Substitutions in a nanobody designed against an actinomycete TetR-family regulator

The starting design was a nanobody (VHH) modelled against a mostly helical face of a TetR-family transcriptional regulator from Actinomycetes. All structures and binding effects here were computed, not measured, and may be mistaken.

Target: MQSESRPIGRKRNPIIEEARRRQIIDAAIETVASIGYAQASLSRIAQHAQISKSVISYHFAGKDELLEQVVKQIYDDTWAFIEARLETETTAAGRLRAYIQSNLDYLRSHRSRVLAVGDIVGSHRAADGTPRFATTTDESVITLLTDILRQGLDDGEFRDFDPQVVAVTVGQALIGALSRWAVDPTVDLTAYAIELITLFDRATRK

Starting nanobody: DVQLQESGGGLVQAGGSLRLSCAASGSSGRFIIQGWWRQAPGKEREFVARITSGGSTRLADSVKGRFTISIDSAENTLALQMNRLKPEDTAVYYCFADNFFEYWGQGTQVTVSS

The two are predicted to dock like this:
């Protein structure tokens, strides 16, 4: 439904357009984190980014699409952060610890992004009024963690256990840390990571 | 803004081979899971194969030993090698990728004639 055309006389540069889309997404994140989902209008986002609303409309169909792209971008960035740390580990136990550590490191270092996503995910509704986004541990994460744990079982790193049950439990423990930290930002996420790593190390070791 | 594009479909005789590819655009290039599903006429979409970011693979029982899933790490391109094709493999094959959201390609037709 966008009625605007591209500016006359300027050829699109994919690198510049991607940078502008990222700028708008970052401004939306900061705006939602600062004033909440309901109050974060396109006007307020444009003001924060020091750009016009028409620039936003060139890149996004409206607030709903922009905020959906915000959620997708944050999830993509979060996974890139986590995967980079998993790749440095050579054992299943090491990957499990890195998964836990990197999740809590991300929360600690990306508070605005985490709070904005939580607000959007909890508030955003599809056109039919149903929640647009799931709030439980994602099935792809459960699959990944189950495969890591299964490999450790096969390699003799771990005691016997049900790898899917433990994978779900790890995922839910991390959601629990997020939930507590969101309510009380004085929670020491460094200490929290140490405790979770210790818990799951002891739960999985022979 | 993630878009998946399948290629490599077509018509093949029973016993033949095809290689499907899936290219992704609009992402950081990293997915938790990538894979293939298929849908035959009048049937529900069914799982074929998936690979995790760590390289762990799973295939449906109906294709084990005949199909291989892989990622070209240099090109970050998902592939499905399909050998010893049967008429029952005739379907539209969909690439999918998952990074907290499911992304699906448009599908590519594979037709296996007797």
């Amino acid at each position: 439904m966008q009625s605007e055309s591209r500016p006359i006389g300027r050829k699109r540069n994919p690198i510049i357009e991607e940078a502008r889309r990222r700028q708008i997404i970052d401004a939306a994140i900061e705006t939602v984190a600062s004033i909440g989902y309901a109050q974060a209008s396109l006007s307020r986002i444009a003001q924060h980014a020091q750009i016009s609303k028409s620039v936003i409309s060139y890149h996004f169909a409206g607030k709903d699409e922009l905020l959906e792209q915000v959620v997708k971008q944050i999830y993509d960035d979060t996974w890139a952060f986590i995967e980079a740390r998993l790749e440095t580990e050579t054992t299943a136990a090491g990957r499990l610890r890195a998964y836990i550590q990197s999740n809590l490191d991300y929360l600690r270092s990306h508070r605005s992004r985490v709070l904005a996503v939580g607000d959007i995910v909890g508030s955003h509704r599809a056109a039919d009024g149903t929640p647009r986004f799931a709030t439980t541990t994602d099935e792809s994460v459960i699959t990944l963690l189950t495969d890591i744990l299964r490999q450790g079982l096969d390699d003799g790193e771990f005691r016997d256990f049900d790898p899917q049950v433990v994978a779900v439990t790890v995922g839910q423990a991390l959601i629990g840390a997020l939930s507590r930290w969101a309510v009380d930002p004085t929670v020491d996420l460094t200490a929290y990571a140490i405790e979770l790593i210790t818990l799951f190390d002891r739960a999985t070791r022979k | 803004d993630v878009q998946l594009q399948e290629s490599g479909g077509g018509l093949v005789q029973a016993g033949g081979s095809l290689r499907l590819s899936c290219a992704a655009s609009g992402s950081s290039g990293r997915f938790i899971i990538q894979g293939w599903w298929r849908q035959a006429p009048g049937k529900e979409r069914e799982f074929v194969a998936r690979i995790t970011s760590g390289g762990s693979t799973r295939l449906a029982d109906s294709v084990k030993g005949r199909f291989t899933i892989s990622i070209d790490s240099a090109e970050n391109t998902l592939a499905l090698q399909m050998n010893r094709l049967k008429p029952e493999d005739t379907a539209v094959y969909y690439c999918f990728a998952d990074n907290f959201f499911e992304y699906w390609g448009q599908g590519t037709q594979v037709t296996v004639s007797s």

Numbering is sequential along each chain, not an antibody scheme. In CDR1, R30 formed salt bridges with target E83 and E87, while I32 and I33 lay around target S140. In CDR2, R50 paired with target D147. In CDR3, F100 and F101 both rested on target Y75. Each design was built on and compared with the best so far, called the reference. Substituted residues are always the nanobody's, and their contacts the target's.

1. F100V and F101Y changed two CDR3 rings. F100 had packed against Y75, D138 and V141, and F101 against V71, K72, Y75 and F133. Predicted affinity decreased sharply, and the pair was dropped. No reliable binding pose emerged. Valine may have been too small, or the tyrosine hydroxyl unsuited to a largely nonpolar patch, but the two effects could not be separated.

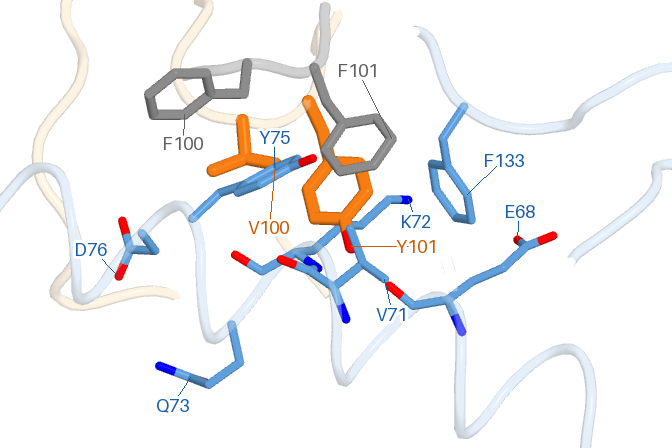
F100V and F101Y overlaid on the earlier pose near target V71, K72, Y75 and F133, with old side chains gray, new ones orange and target residues blue. Dashes in these pictures mark polar contacts in a single prediction; the text goes by what most predictions agree on, which may be fewer bonds.

2. E102Q neutralized a CDR3 residue with no stable target contact. It was predicted to be harmless, with no real gain, and the reference stayed. Q102 also found no steady partner, which probably explains the indifference.

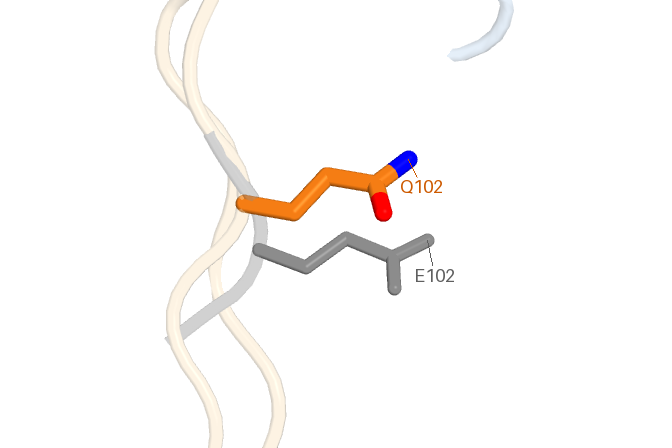
E102Q, with no target residue close enough to draw.

3. G54L in CDR2 came together with E102Q, and neither old residue had a lasting contact. Predicted affinity increased, making this the new reference. L54 reached L86, R95, L144 and I148, while Q102 remained unengaged. Since E102Q alone had done little, the gain probably came from leucine covering a mostly hydrophobic patch that glycine had left bare.

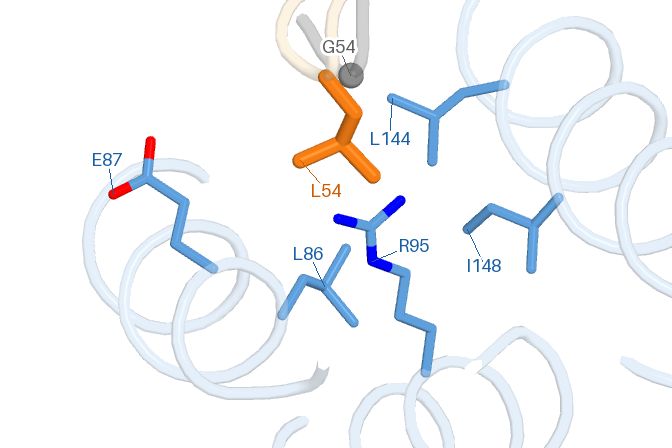
G54L beside target L86, R95, L144 and I148.

4. D98N altered a CDR3 aspartate that hydrogen-bonded to S140 and sat near the like-charged D138. Predicted affinity hardly moved, and the substitution was not kept. N98 preserved the bond to S140 without the charge, suggesting that the repulsion had cost little.

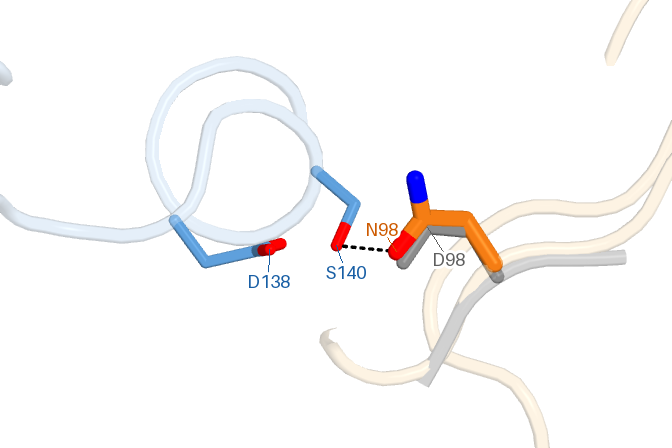
D98N near target D138 and S140.

5. R50N shortened the CDR2 residue that lay on T143 and formed a salt bridge with D147. This was predicted to be harmful and was discarded. N50 only grazed T143, and nanobody S56 also lost its hydrogen bond to D147. Asparagine was apparently too short to engage that aspartate.

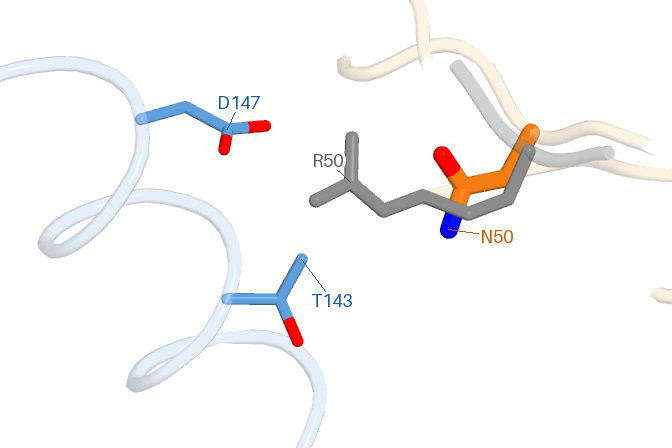
R50N near target T143 and D147.

6. I32N and S56G were tried together. I32 had packed against W79, S140, V141 and L144, and S56 had hydrogen-bonded to D147. Predicted affinity decreased, so the reference held. N32 gained a hydrogen bond to S140 but lost V141, G56 scarcely reached D147, and nanobody L54 slipped off L86 and R95. A polar group among hydrophobic neighbours, reduced packing at 56, or both could have been responsible.

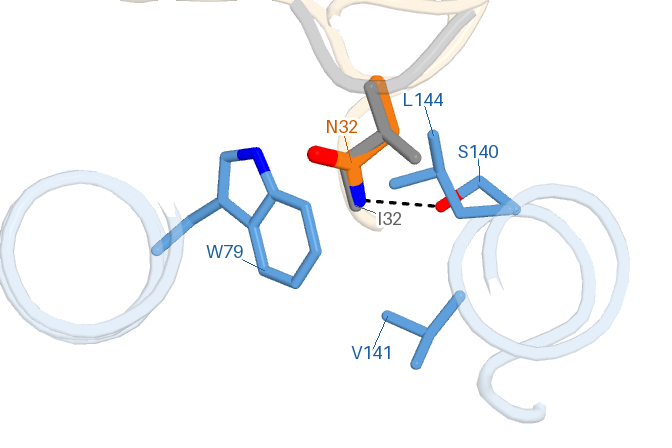
I32N among target W79, S140, V141 and L144.

7. I33V trimmed a residue resting on S140 and T143, and R50Y replaced the arginine paired with D147. The combination was predicted to be harmless but no improvement, and was left behind. V33 kept both contacts, while Y50 lay against T143 and D147 and hydrogen-bonded to the latter. Taken with R50N, this suggested that reaching D147 mattered more than carrying a positive charge.

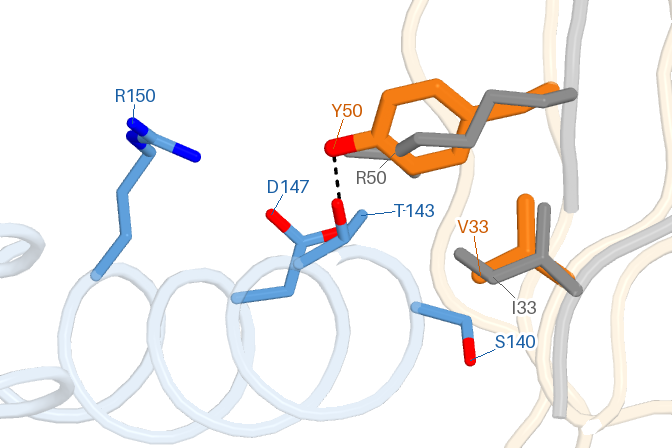
R50Y and I33V near target S140, T143, D147 and R150.

8. D98Y and N99S replaced CDR3 residues that hydrogen-bonded to S140 and D76, respectively. A large decrease in predicted affinity ruled the pair out. Y98 touched S140 without bonding, and S99 lost D76, bonding to S140 through its backbone instead. Nanobody F100 also left D138 and V141, so the changes may have disturbed the loop's seating.

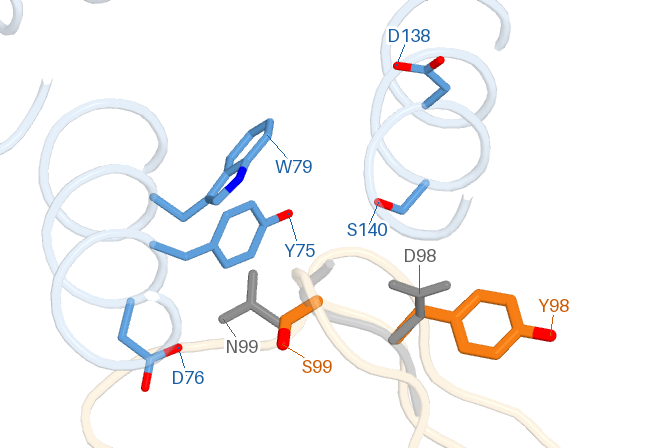
N99S and D98Y near target D76, W79, D138 and S140.

9. S56L exchanged the CDR2 serine bonded to D147 for a larger, nonpolar residue. It was predicted to be helpful and entered the reference. L56 packed along D147, I148 and Q151, and nanobody I33 and T52 gained contacts with L144 and D147, respectively. Broader packing along this helix seemed to outweigh the lost hydrogen bond.

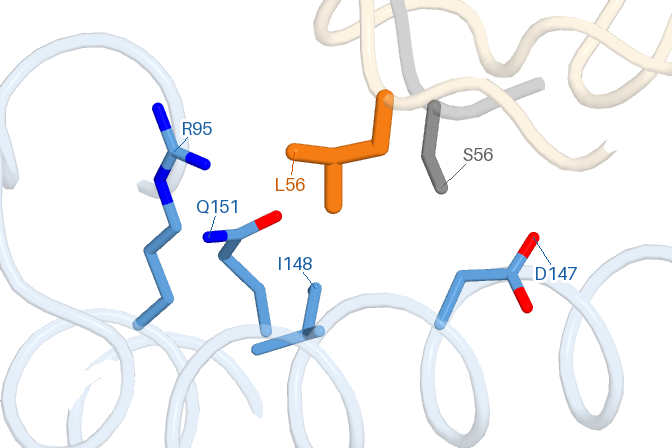
S56L beside target D147, I148 and Q151.

10. R50Y, D98S, N99I and F100W came as a set. R50 had paired with D147, D98 had bonded to S140, N99 had brushed D76, and F100 had covered Y75, W79 and V141. Predicted affinity decreased, and none was retained. Y50 bonded to D147, and W100 spread further and bonded to D76, but S98 and I99 made only glancing contacts and nanobody L56 lost Q151. Because R50Y had been tolerated earlier, the CDR3 changes were the likelier cause.

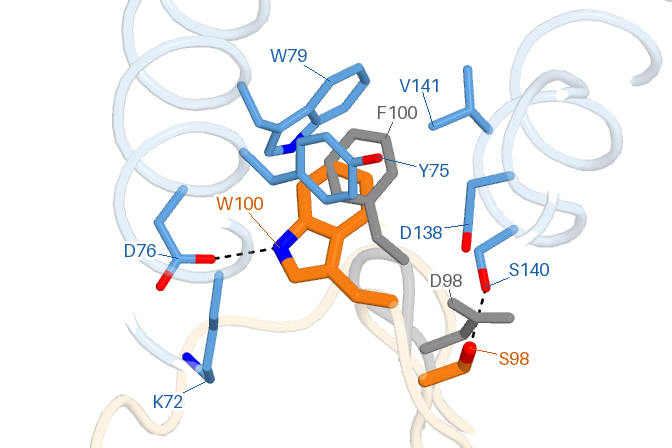
F100W and D98S near target Y75, D76, W79, S140 and V141.

11. I33F enlarged the CDR1 residue touching S140, T143 and L144. Predicted affinity was essentially unchanged, so the reference stood. F33 kept S140 and T143 but lost L144. Gains and losses elsewhere, including a new bond from nanobody Q102 to S140, may have cancelled.

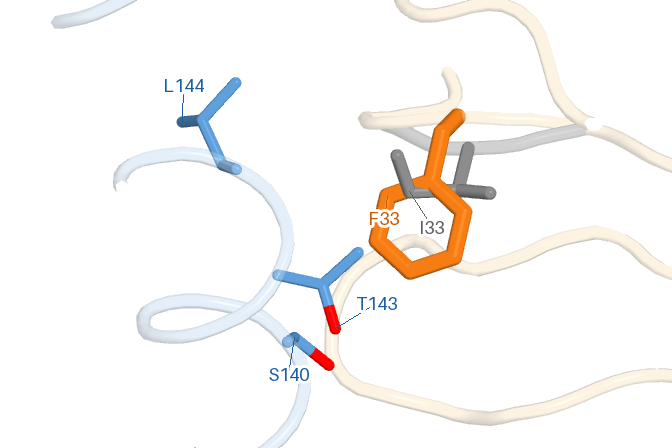
I33F near target S140, T143 and L144.

12. G29L, I33F, L54I and R58Y spanned CDR1 and CDR2. G29 had barely met D76, I33 had touched S140, T143 and L144, L54 had covered L86, R95, L144 and I148, and R58 had lain against the like-charged R150. The set was predicted to be helpful, and all four were carried forward. L29 had no steady contact, F33 kept S140 and T143, I54 kept only L86 and R95, and Y58 rested on R150. Nanobody R30 gained a salt bridge with D76 and packing on W79 and A80. Relief of the repulsion at R150 and the new R30 contacts were plausible reasons, though no single substitution could be credited.

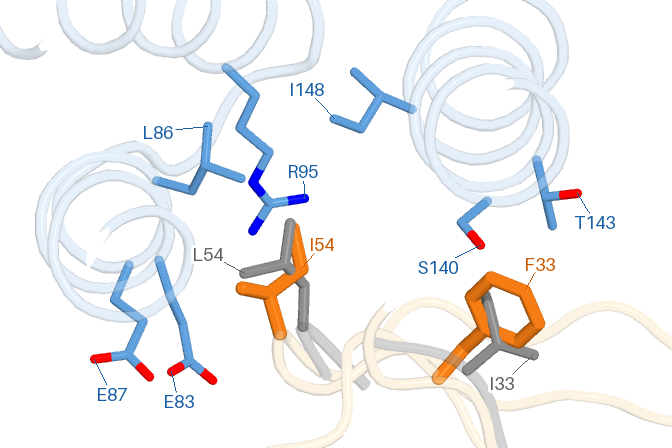
L54I and I33F near target L86, R95, S140 and T143.

13. R30Q, F31L, S53A and F100R touched all three loops. R30 had paired with D76 and E83, the F31 backbone had bonded to W79, S53 had bonded to E83, and F100 had packed against Y75, T137 and S140. The result was predicted to be very harmful and was rejected. The model could not place the nanobody with confidence. Lost links to the acidic residues or a charge in place of the ring at 100 could each have contributed.

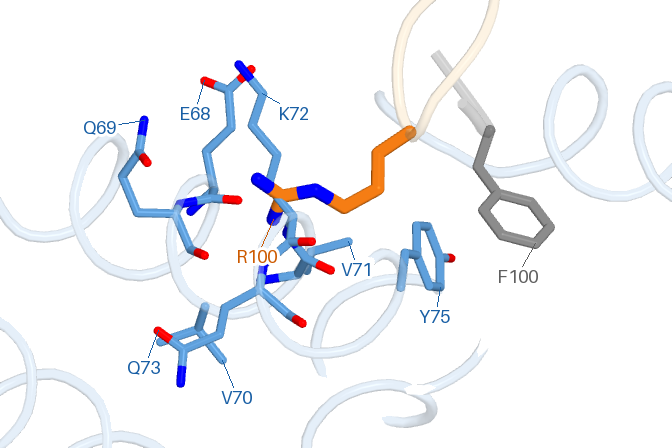
F100R overlaid on the earlier pose near target V71, K72 and Y75.

14. R30A, I32F, F33S and F101H were combined. Besides its salt bridges, R30 had shared W79 with I32, which also touched L144. F33 had rested on S140 and T143, and F101 on K72, Y75 and F133. Predicted affinity decreased steeply, leaving the reference in place. With no trustworthy pose, there were no new contacts to explain the loss, though altering several anchors at once was probably too much.

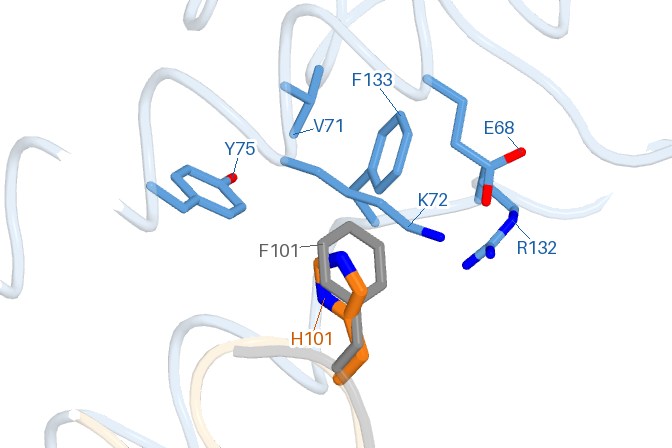
F101H overlaid on the earlier pose near target K72, Y75 and F133.

15. F33V shrank the residue on S140 and T143, and Q102E restored a charge where glutamine now hydrogen-bonded to T136 and S140. The pair was predicted to be harmful and was not adopted. V33 kept its contacts, but E102 had no stable partner, and nanobody D98 lost its bond to S140 and sat near D138 again. Valine at 33 and glutamate at 102 had each been tolerated earlier, so their cost probably depended on the interface having shifted.

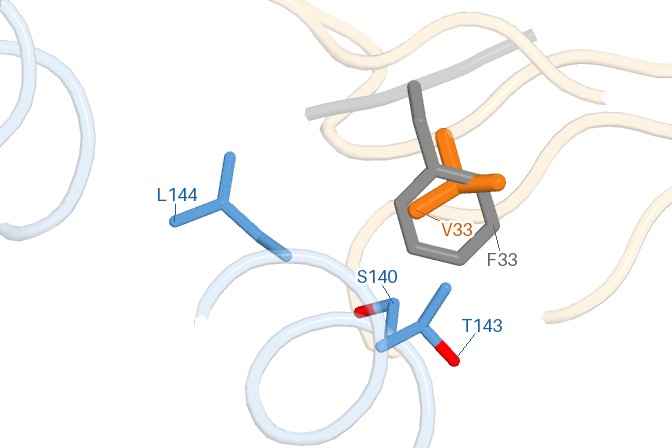
F33V near target S140, T143 and L144.

The best overall was design 12, with a confidently modelled interface and much higher predicted affinity than the start. It carried G29L, I33F, G54I, S56L, R58Y and E102Q.

Final nanobody: DVQLQESGGGLVQAGGSLRLSCAASGSSLRFIFQGWWRQAPGKEREFVARITSIGLTYLADSVKGRFTISIDSAENTLALQMNRLKPEDTAVYYCFADNFFQYWGQGTQVTVSS

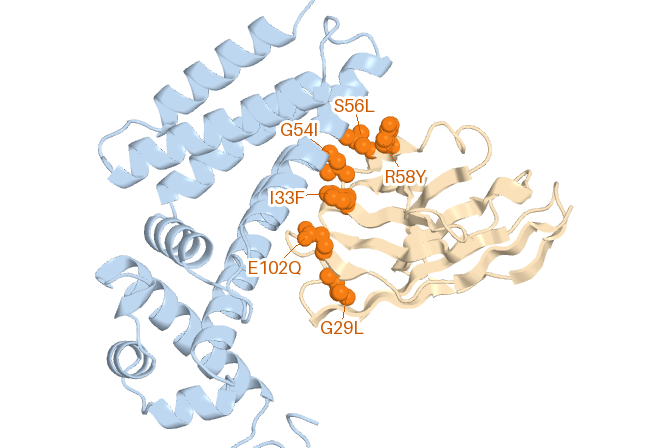
The final complex, with the target pale blue, the nanobody pale orange and side chains that differ from the start as orange spheres.

Against this target, the predictions favor branched hydrophobic residues at nanobody positions 54 and 56, covering target L86, R95, I148 and Q151. This was the clearest source of gain. Position 50 appears to need a long hydrogen-bond donor, arginine or tyrosine, to reach target D147. Position 98 suits aspartate or asparagine facing target S140, and position 33 accepted several nonpolar sizes. Neutral residues at 58 and 102, near target R150 and T136, belonged to the best design, although their individual value was not established.

The predictions also favor keeping R30 by target D76 and E83, I32 on target W79 and L144, and F100 and F101 around target Y75. They argue against shortening 50, making 32 polar, or replacing several CDR3 residues together. Apart from position 50, those cautions rest on combined substitutions, so each position's share remains uncertain.